# Substitutions in a nanobody against an Acinetobacter transcriptional regulator

Our target is a winged helix-turn-helix transcriptional regulator from Acinetobacter.

Here is its sequence: MELSLYKLNLGSYIGSKQGHQAFSEFTDQVDAAKKISVFNISFKDIEQIDACFAIAGIVALCRLYKGEKHFYLSDIQNRDILTNLSCVATVYDLPLLILHDNQNTEWIGKALTPNNAELLTYIYSKPKVTTAIIAKKFELSVPNASIKLKKLYDQGYLVATKQDAVSGGHEYIYQPILSFSAAIA

And here is the starting nanobody, numbered sequentially rather than by an antibody scheme: QVQLVESGGGSVQPGGSLRLSCVVSGYVSSINVVGWFRQVPGKGLEWVSGIELEDGDTYYADSVKGRFTISQDNAKNTVYLQMNSLKPEDTAMYYCAAVSLNLSERTRRSYWGKGTQVTVSS

Every structure and every change in binding we discuss is a computer prediction, with no measurement behind it.

## Tyr59 to Arg

We begin in the binder's CDR2, changing Tyr59 to Arg. The mutant scores below the starting design. The tyrosine lies against the target's Pro127, in a loop, and with arginine the model cannot place the nanobody reliably. Aromatic rings stack well on proline, so a flexible, charged chain is probably a poorer partner. The starting design remains the current lead.

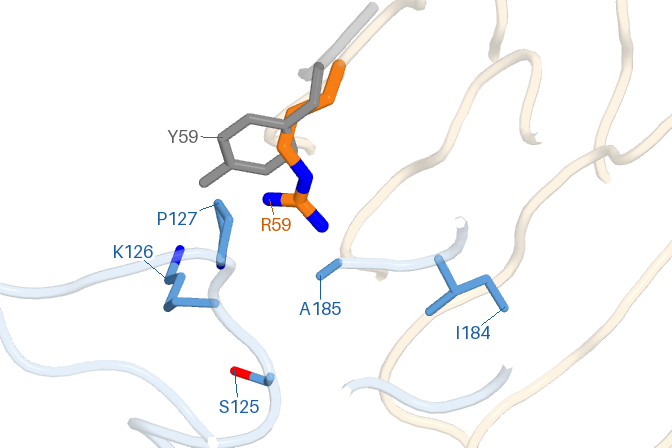
Tyr59 to Arg near the target's Lys126 and Pro127, with the old side chain in gray, the new one in orange and target residues in blue. Here and below, any dashes link polar atoms that lie close in one sampled model; some don't hold up in repeat predictions, and the text doesn't count them.

## Ser104 to Gly

Over in CDR3, we change Ser104 to Gly, and the prediction comes out about level. Serine only grazes the target's Ala117, on a helix, and glycine does the same. The serine side chain seems to contribute little, but removing it gains nothing, so it stays.

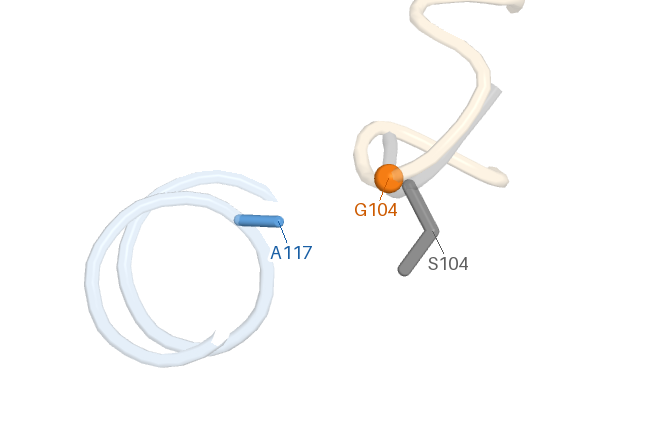
Ser104 to Gly beside the target's Ala117.

## Leu103 to Arg

One residue earlier, Leu103 to Arg is predicted to diminish binding. Leucine rests on Ala117, Leu120, Thr121 and Tyr124, along one face of that target helix. With arginine, no trustworthy complex emerges. The likely trouble is that this largely nonpolar surface offers a charge little in return for the water it must shed. We keep leucine.

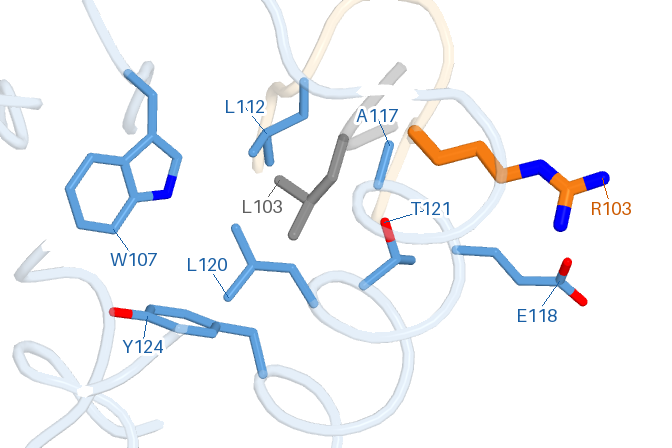
Leu103 to Arg among the target's Ala117, Leu120, Thr121 and Tyr124.

## Ser110 to Val

Near the end of CDR3, we change Ser110 to Val. This mutant comes out ahead in the prediction. The backbone hydrogen bond to the target's Asn104 survives, and valine adds packing against Gln103 on the same target strand. The binder's Arg108 also gains a hydrogen bond to the backbone of that glutamine and contact with the target's Thr105.

Valine's branched side chain favors an extended backbone, so it may help this stretch lie alongside the target strand. The mutant becomes the current lead.

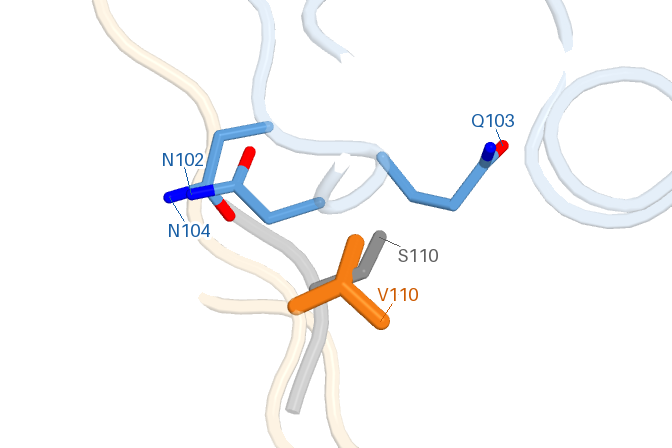
Ser110 to Val alongside the target's Asn102, Gln103 and Asn104.

## Gly35 to Asn

In CDR1, Gly35 to Asn underperforms the current lead in silico. Glycine has no consistent contact with the target, while asparagine just brushes the target's Ser125 and Phe180, and the nanobody shifts. Binder Trp47 trades target Ser181 for Pro127, and binder Glu52 picks up target Tyr122. Meanwhile, the binder's Val33 and Phe37 lose their packing on the target's Phe180 and Ile184, respectively.

The added side chain seems to cost more in hydrophobic packing than the new contacts repay. Glycine stays.

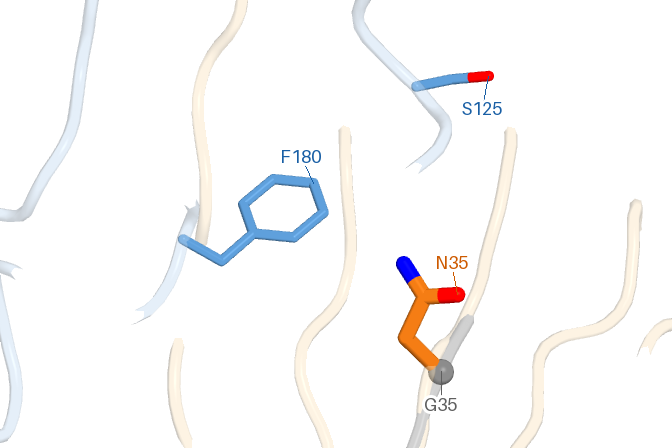
Gly35 to Asn near the target's Ser125 and Phe180, with the old binder laid onto the new pose.

## Asn32 to Glu, Glu52 to Tyr and Arg109 to Gly

Now we make one substitution in each CDR: Asn32 to Glu, Glu52 to Tyr and Arg109 to Gly. The mutant scores far below the current lead, and we drop it.

Before the change, binder Glu52 sits against the target's Ser125 and forms a salt bridge with its Lys126, while the other two residues make only glancing contact. Afterwards, the model finds no dependable arrangement. A new charge, a bulky ring or a looser backbone could each be responsible, and we cannot separate them.

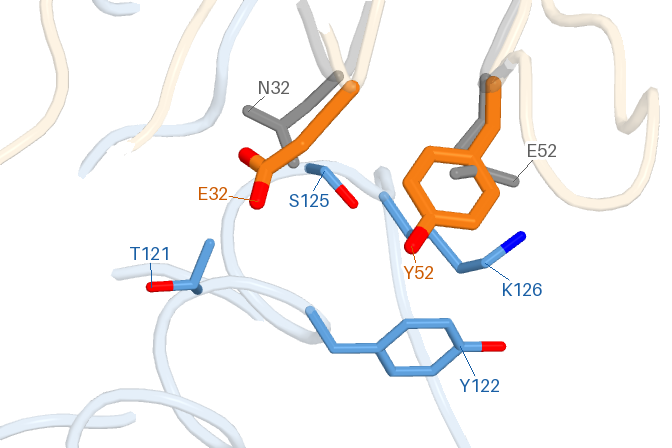
Glu52 to Tyr and Asn32 to Glu near the target's Thr121, Tyr122, Ser125 and Lys126.

## Asp55 to Asn

With Asp55 to Asn, in CDR2, the nanobody is expected to be a much weaker binder. Aspartate packs against and hydrogen-bonds to the target's Tyr122, and it pairs with the positive charge of target Lys126. Asparagine has nearly the same shape, yet the placement of the nanobody becomes uncertain. That points to the negative charge as the important feature, and we keep aspartate.

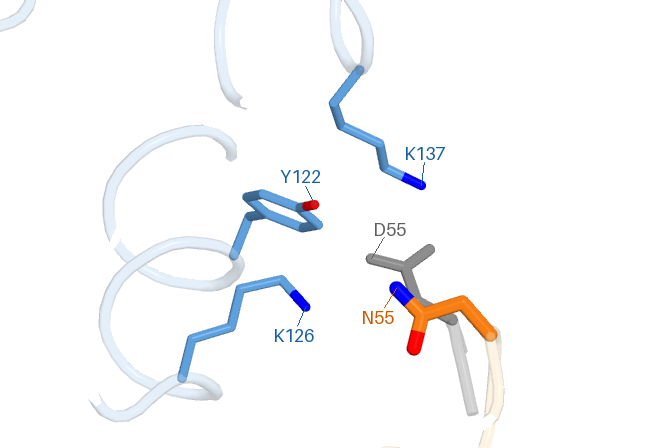
Asp55 to Asn with the target's Tyr122, Lys126 and Lys137.

## Glu54 to Tyr, Tyr59 to Asn and Leu101 to Phe

This mutant combines Glu54 to Tyr and Tyr59 to Asn in CDR2 with Leu101 to Phe in CDR3. It comes out behind in the prediction.

In the current lead, the glutamate forms a salt bridge with target Lys137, the tyrosine covers target Pro127, and the leucine meets the target helix at Thr121, Tyr124 and Ser125. The mutant gives no reliable structure, so we cannot say which disturbance matters most. None of the three goes forward.

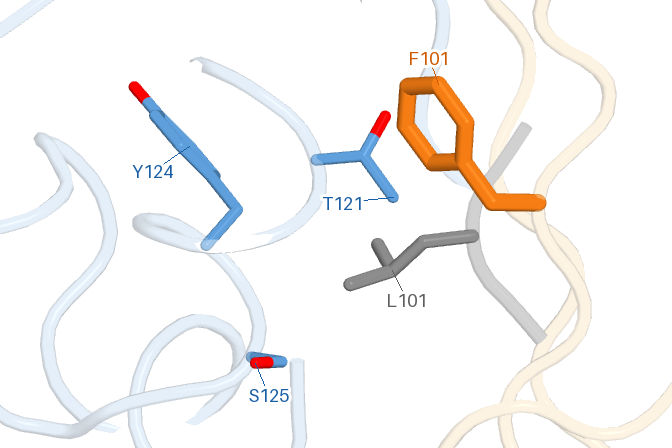
Leu101 to Phe against the target's Thr121, Tyr124 and Ser125.

## Leu103 to Phe

Back in CDR3, Leu103 to Phe is predicted to boost binding by a large margin. In the current lead, leucine touches the target's Leu120, Thr121 and Tyr124. Phenylalanine keeps those, extends to the target's Trp107, Leu112 and Ala117, and adds a backbone hydrogen bond to that same Thr121. Binder Arg106 also reaches target Leu112, although binder Leu101 lets go of the threonine.

Remember that arginine fares poorly here. Together, the results suggest a hydrophobic pocket that a flat, nonpolar ring fills more completely than leucine. This mutant is now the current lead.

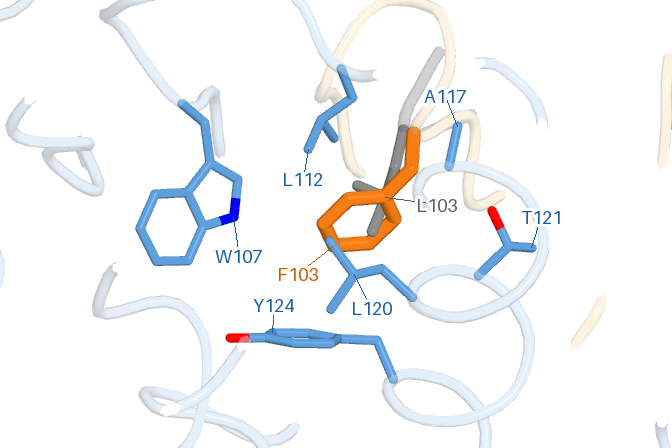
Leu103 to Phe among the target's Trp107, Leu112, Ala117, Leu120, Thr121 and Tyr124.

## Arg109 to Lys

Further along CDR3, Arg109 to Lys leaves predicted binding essentially unchanged. Arginine leans on the target's Asn104, whereas lysine keeps the positive charge but hardly reaches that residue. This bit of packing apparently counts for little, and we stay with arginine.

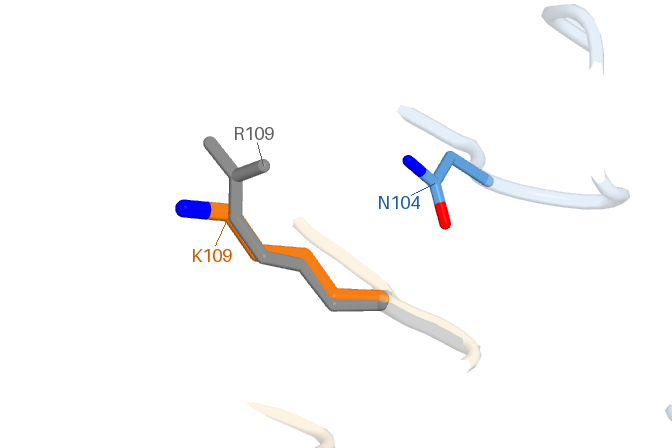
Arg109 to Lys next to the target's Asn104.

## Glu52 to Asn

In CDR2, Glu52 to Asn scores about even with the current lead. We give up glutamate's packing and its salt bridge to target Lys126, and asparagine instead hydrogen-bonds to both the backbone and side chain of target Ser125. Elsewhere, binder Leu45 loses contact with target Ile184, and the binder's Asp55 and Phe103 lose hydrogen bonds to the target's Tyr122 and Thr121, respectively. Gains and losses may simply cancel, and the current lead stands.

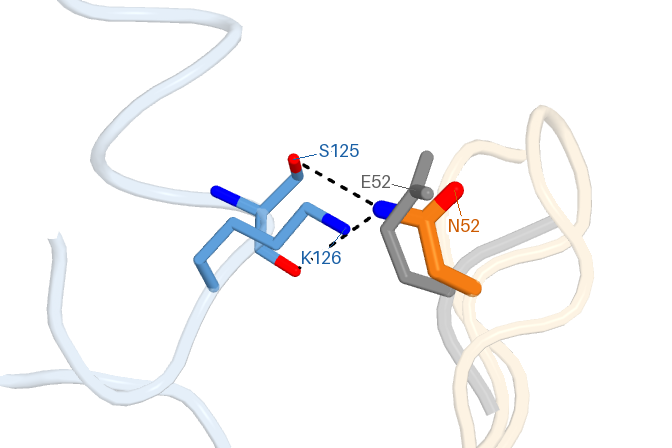
Glu52 to Asn beside the target's Ser125 and Lys126.

## Tyr59 to Arg, alongside Phe103 and Val110

We try Tyr59 to Arg again, now in a binder carrying Phe103 and Val110. It underperforms the current lead in silico. This time we can inspect the complex: arginine packs against the target's Pro127, as tyrosine does, while binder Leu45 loses touch with target Ile184. The contacts do not fully explain the result, though the ring may just fit proline better. Tyrosine stays.

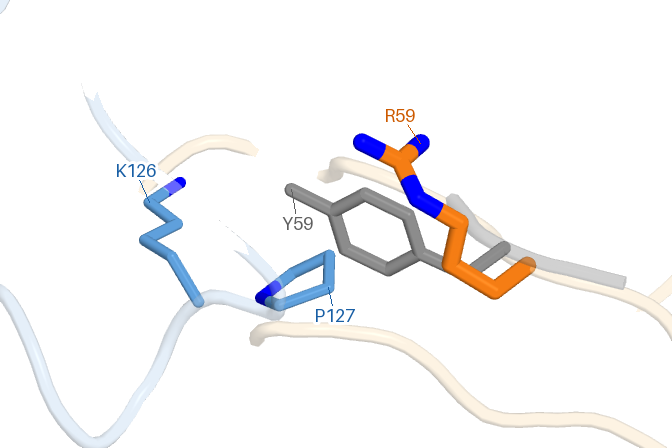
Tyr59 to Arg by the target's Lys126 and Pro127.

## Glu52 to Asn, Asp55 to Glu and Ser104 to Tyr

Here we combine Glu52 to Asn, Asp55 to Glu and Ser104 to Tyr. The mutant outperforms the current lead in silico and takes its place.

In CDR2, Asn52 again hydrogen-bonds to target Ser125. Binder Glu55 preserves the salt bridges to the target's Lys126 and Lys137 and the hydrogen bond to its Tyr122, and adds packing on that ring. Binder Asp57 now rests against target Lys126 too. In CDR3, Tyr104 covers the target's Pro114 and Ala117, where serine made scant contact.

Since Asn52 alone is about neutral, the gain plausibly involves the other two substitutions, but we cannot credit either individually.

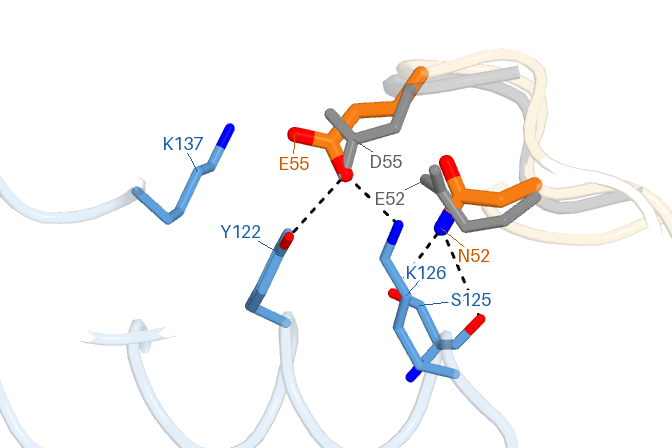
Asp55 to Glu and Glu52 to Asn with the target's Tyr122, Ser125, Lys126 and Lys137.

## Val99 to Tyr

Early in CDR3, we change Val99 to Tyr, and the mutant is expected to be a stronger binder. Both residues pack against Phe180 in the target's C-terminal tail, but tyrosine also hydrogen-bonds to its backbone. In the binder's framework, Leu45 gains a backbone-to-backbone hydrogen bond with target Ile184, while binder Phe37 loses contact with target Phe180.

A ring tipped with a hydroxyl may hold the tail better by offering both packing and a polar anchor. We carry Tyr99 forward in the current lead.

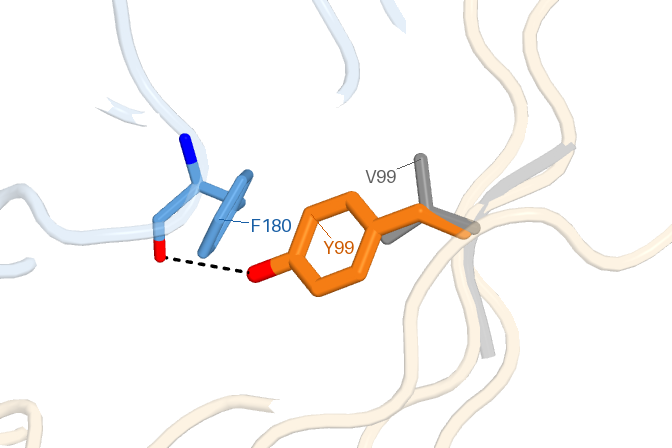
Val99 to Tyr against the target's Phe180.

## Asn102 to Asp, Phe103 to Tyr and Arg106 to Trp

Within CDR3, we combine Asn102 to Asp, Phe103 to Tyr and Arg106 to Trp. This mutant comes out far behind in the prediction, and we leave it aside.

Aspartate loses asparagine's faint contact with target Thr121. Tyrosine occupies phenylalanine's pocket but no longer touches the target's Leu112 or Ala117. Tryptophan keeps the backbone pairing with target Trp107 and adds packing on the target's Lys110, Ala111 and Tyr157, but forfeits arginine's hydrogen bonds to the target backbone at Gly109 and Lys110.

Those missing bonds, a hydroxyl in a nonpolar pocket and the new negative charge are all possible causes, and none is tested alone.

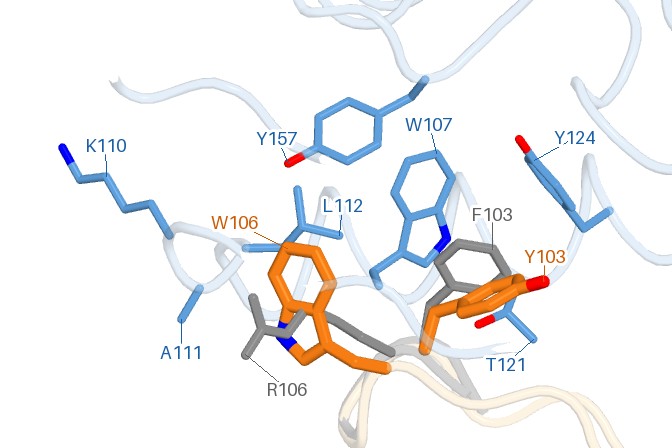
Arg106 to Trp and Phe103 to Tyr among the target's Trp107, Lys110, Leu112, Thr121, Tyr124 and Tyr157.

## What this target wants from a binder

The best design overall carries Glu52 to Asn, Asp55 to Glu, Val99 to Tyr, Leu103 to Phe, Ser104 to Tyr and Ser110 to Val. It scores far above the start, and its interface is predicted with confidence.

Here is its sequence: QVQLVESGGGSVQPGGSLRLSCVVSGYVSSINVVGWFRQVPGKGLEWVSGINLEEGDTYYADSVKGRFTISQDNAKNTVYLQMNSLKPEDTAMYYCAAYSLNFYERTRRVYWGKGTQVTVSS

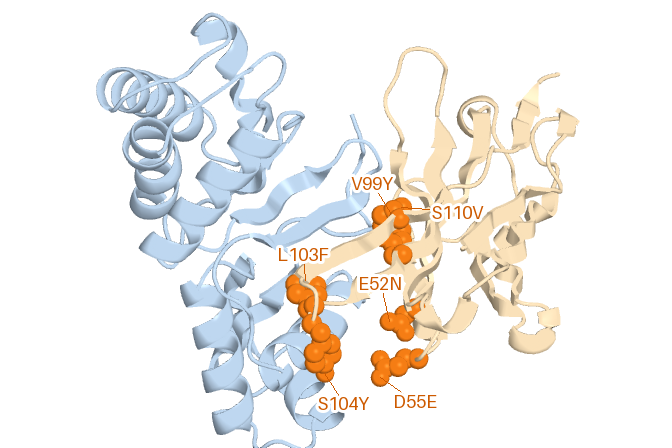
The whole final complex, with the target in pale blue, the binder in pale orange and the side chains that differ from the start as orange spheres.

So what do the predictions favor? The clearest gain comes from phenylalanine at binder position 103, between the target's helix and its Trp107 and Leu112. The binder's Arg106, Arg108 and Val110 then run along the target's strand through backbone hydrogen bonds. Tyrosine at binder position 99 holds the target's tail, with framework residues packing alongside.

In CDR2, the predictions favor an acid at position 55, facing the target's Lys126 and Lys137, and tyrosine at 59, over target Pro127. The binder's Glu54 and Asp57 supply further salt bridges. Its Asn52 and Tyr104 fit as well, though their benefit appears only as part of a combination.

On the binder, the predictions argue against arginine at 59 or 103, a neutral amide at 55, and asparagine in place of Gly35. They also counsel caution with tyrosine at 52 or 103 and tryptophan at 106, although we see those only in mutants with several substitutions.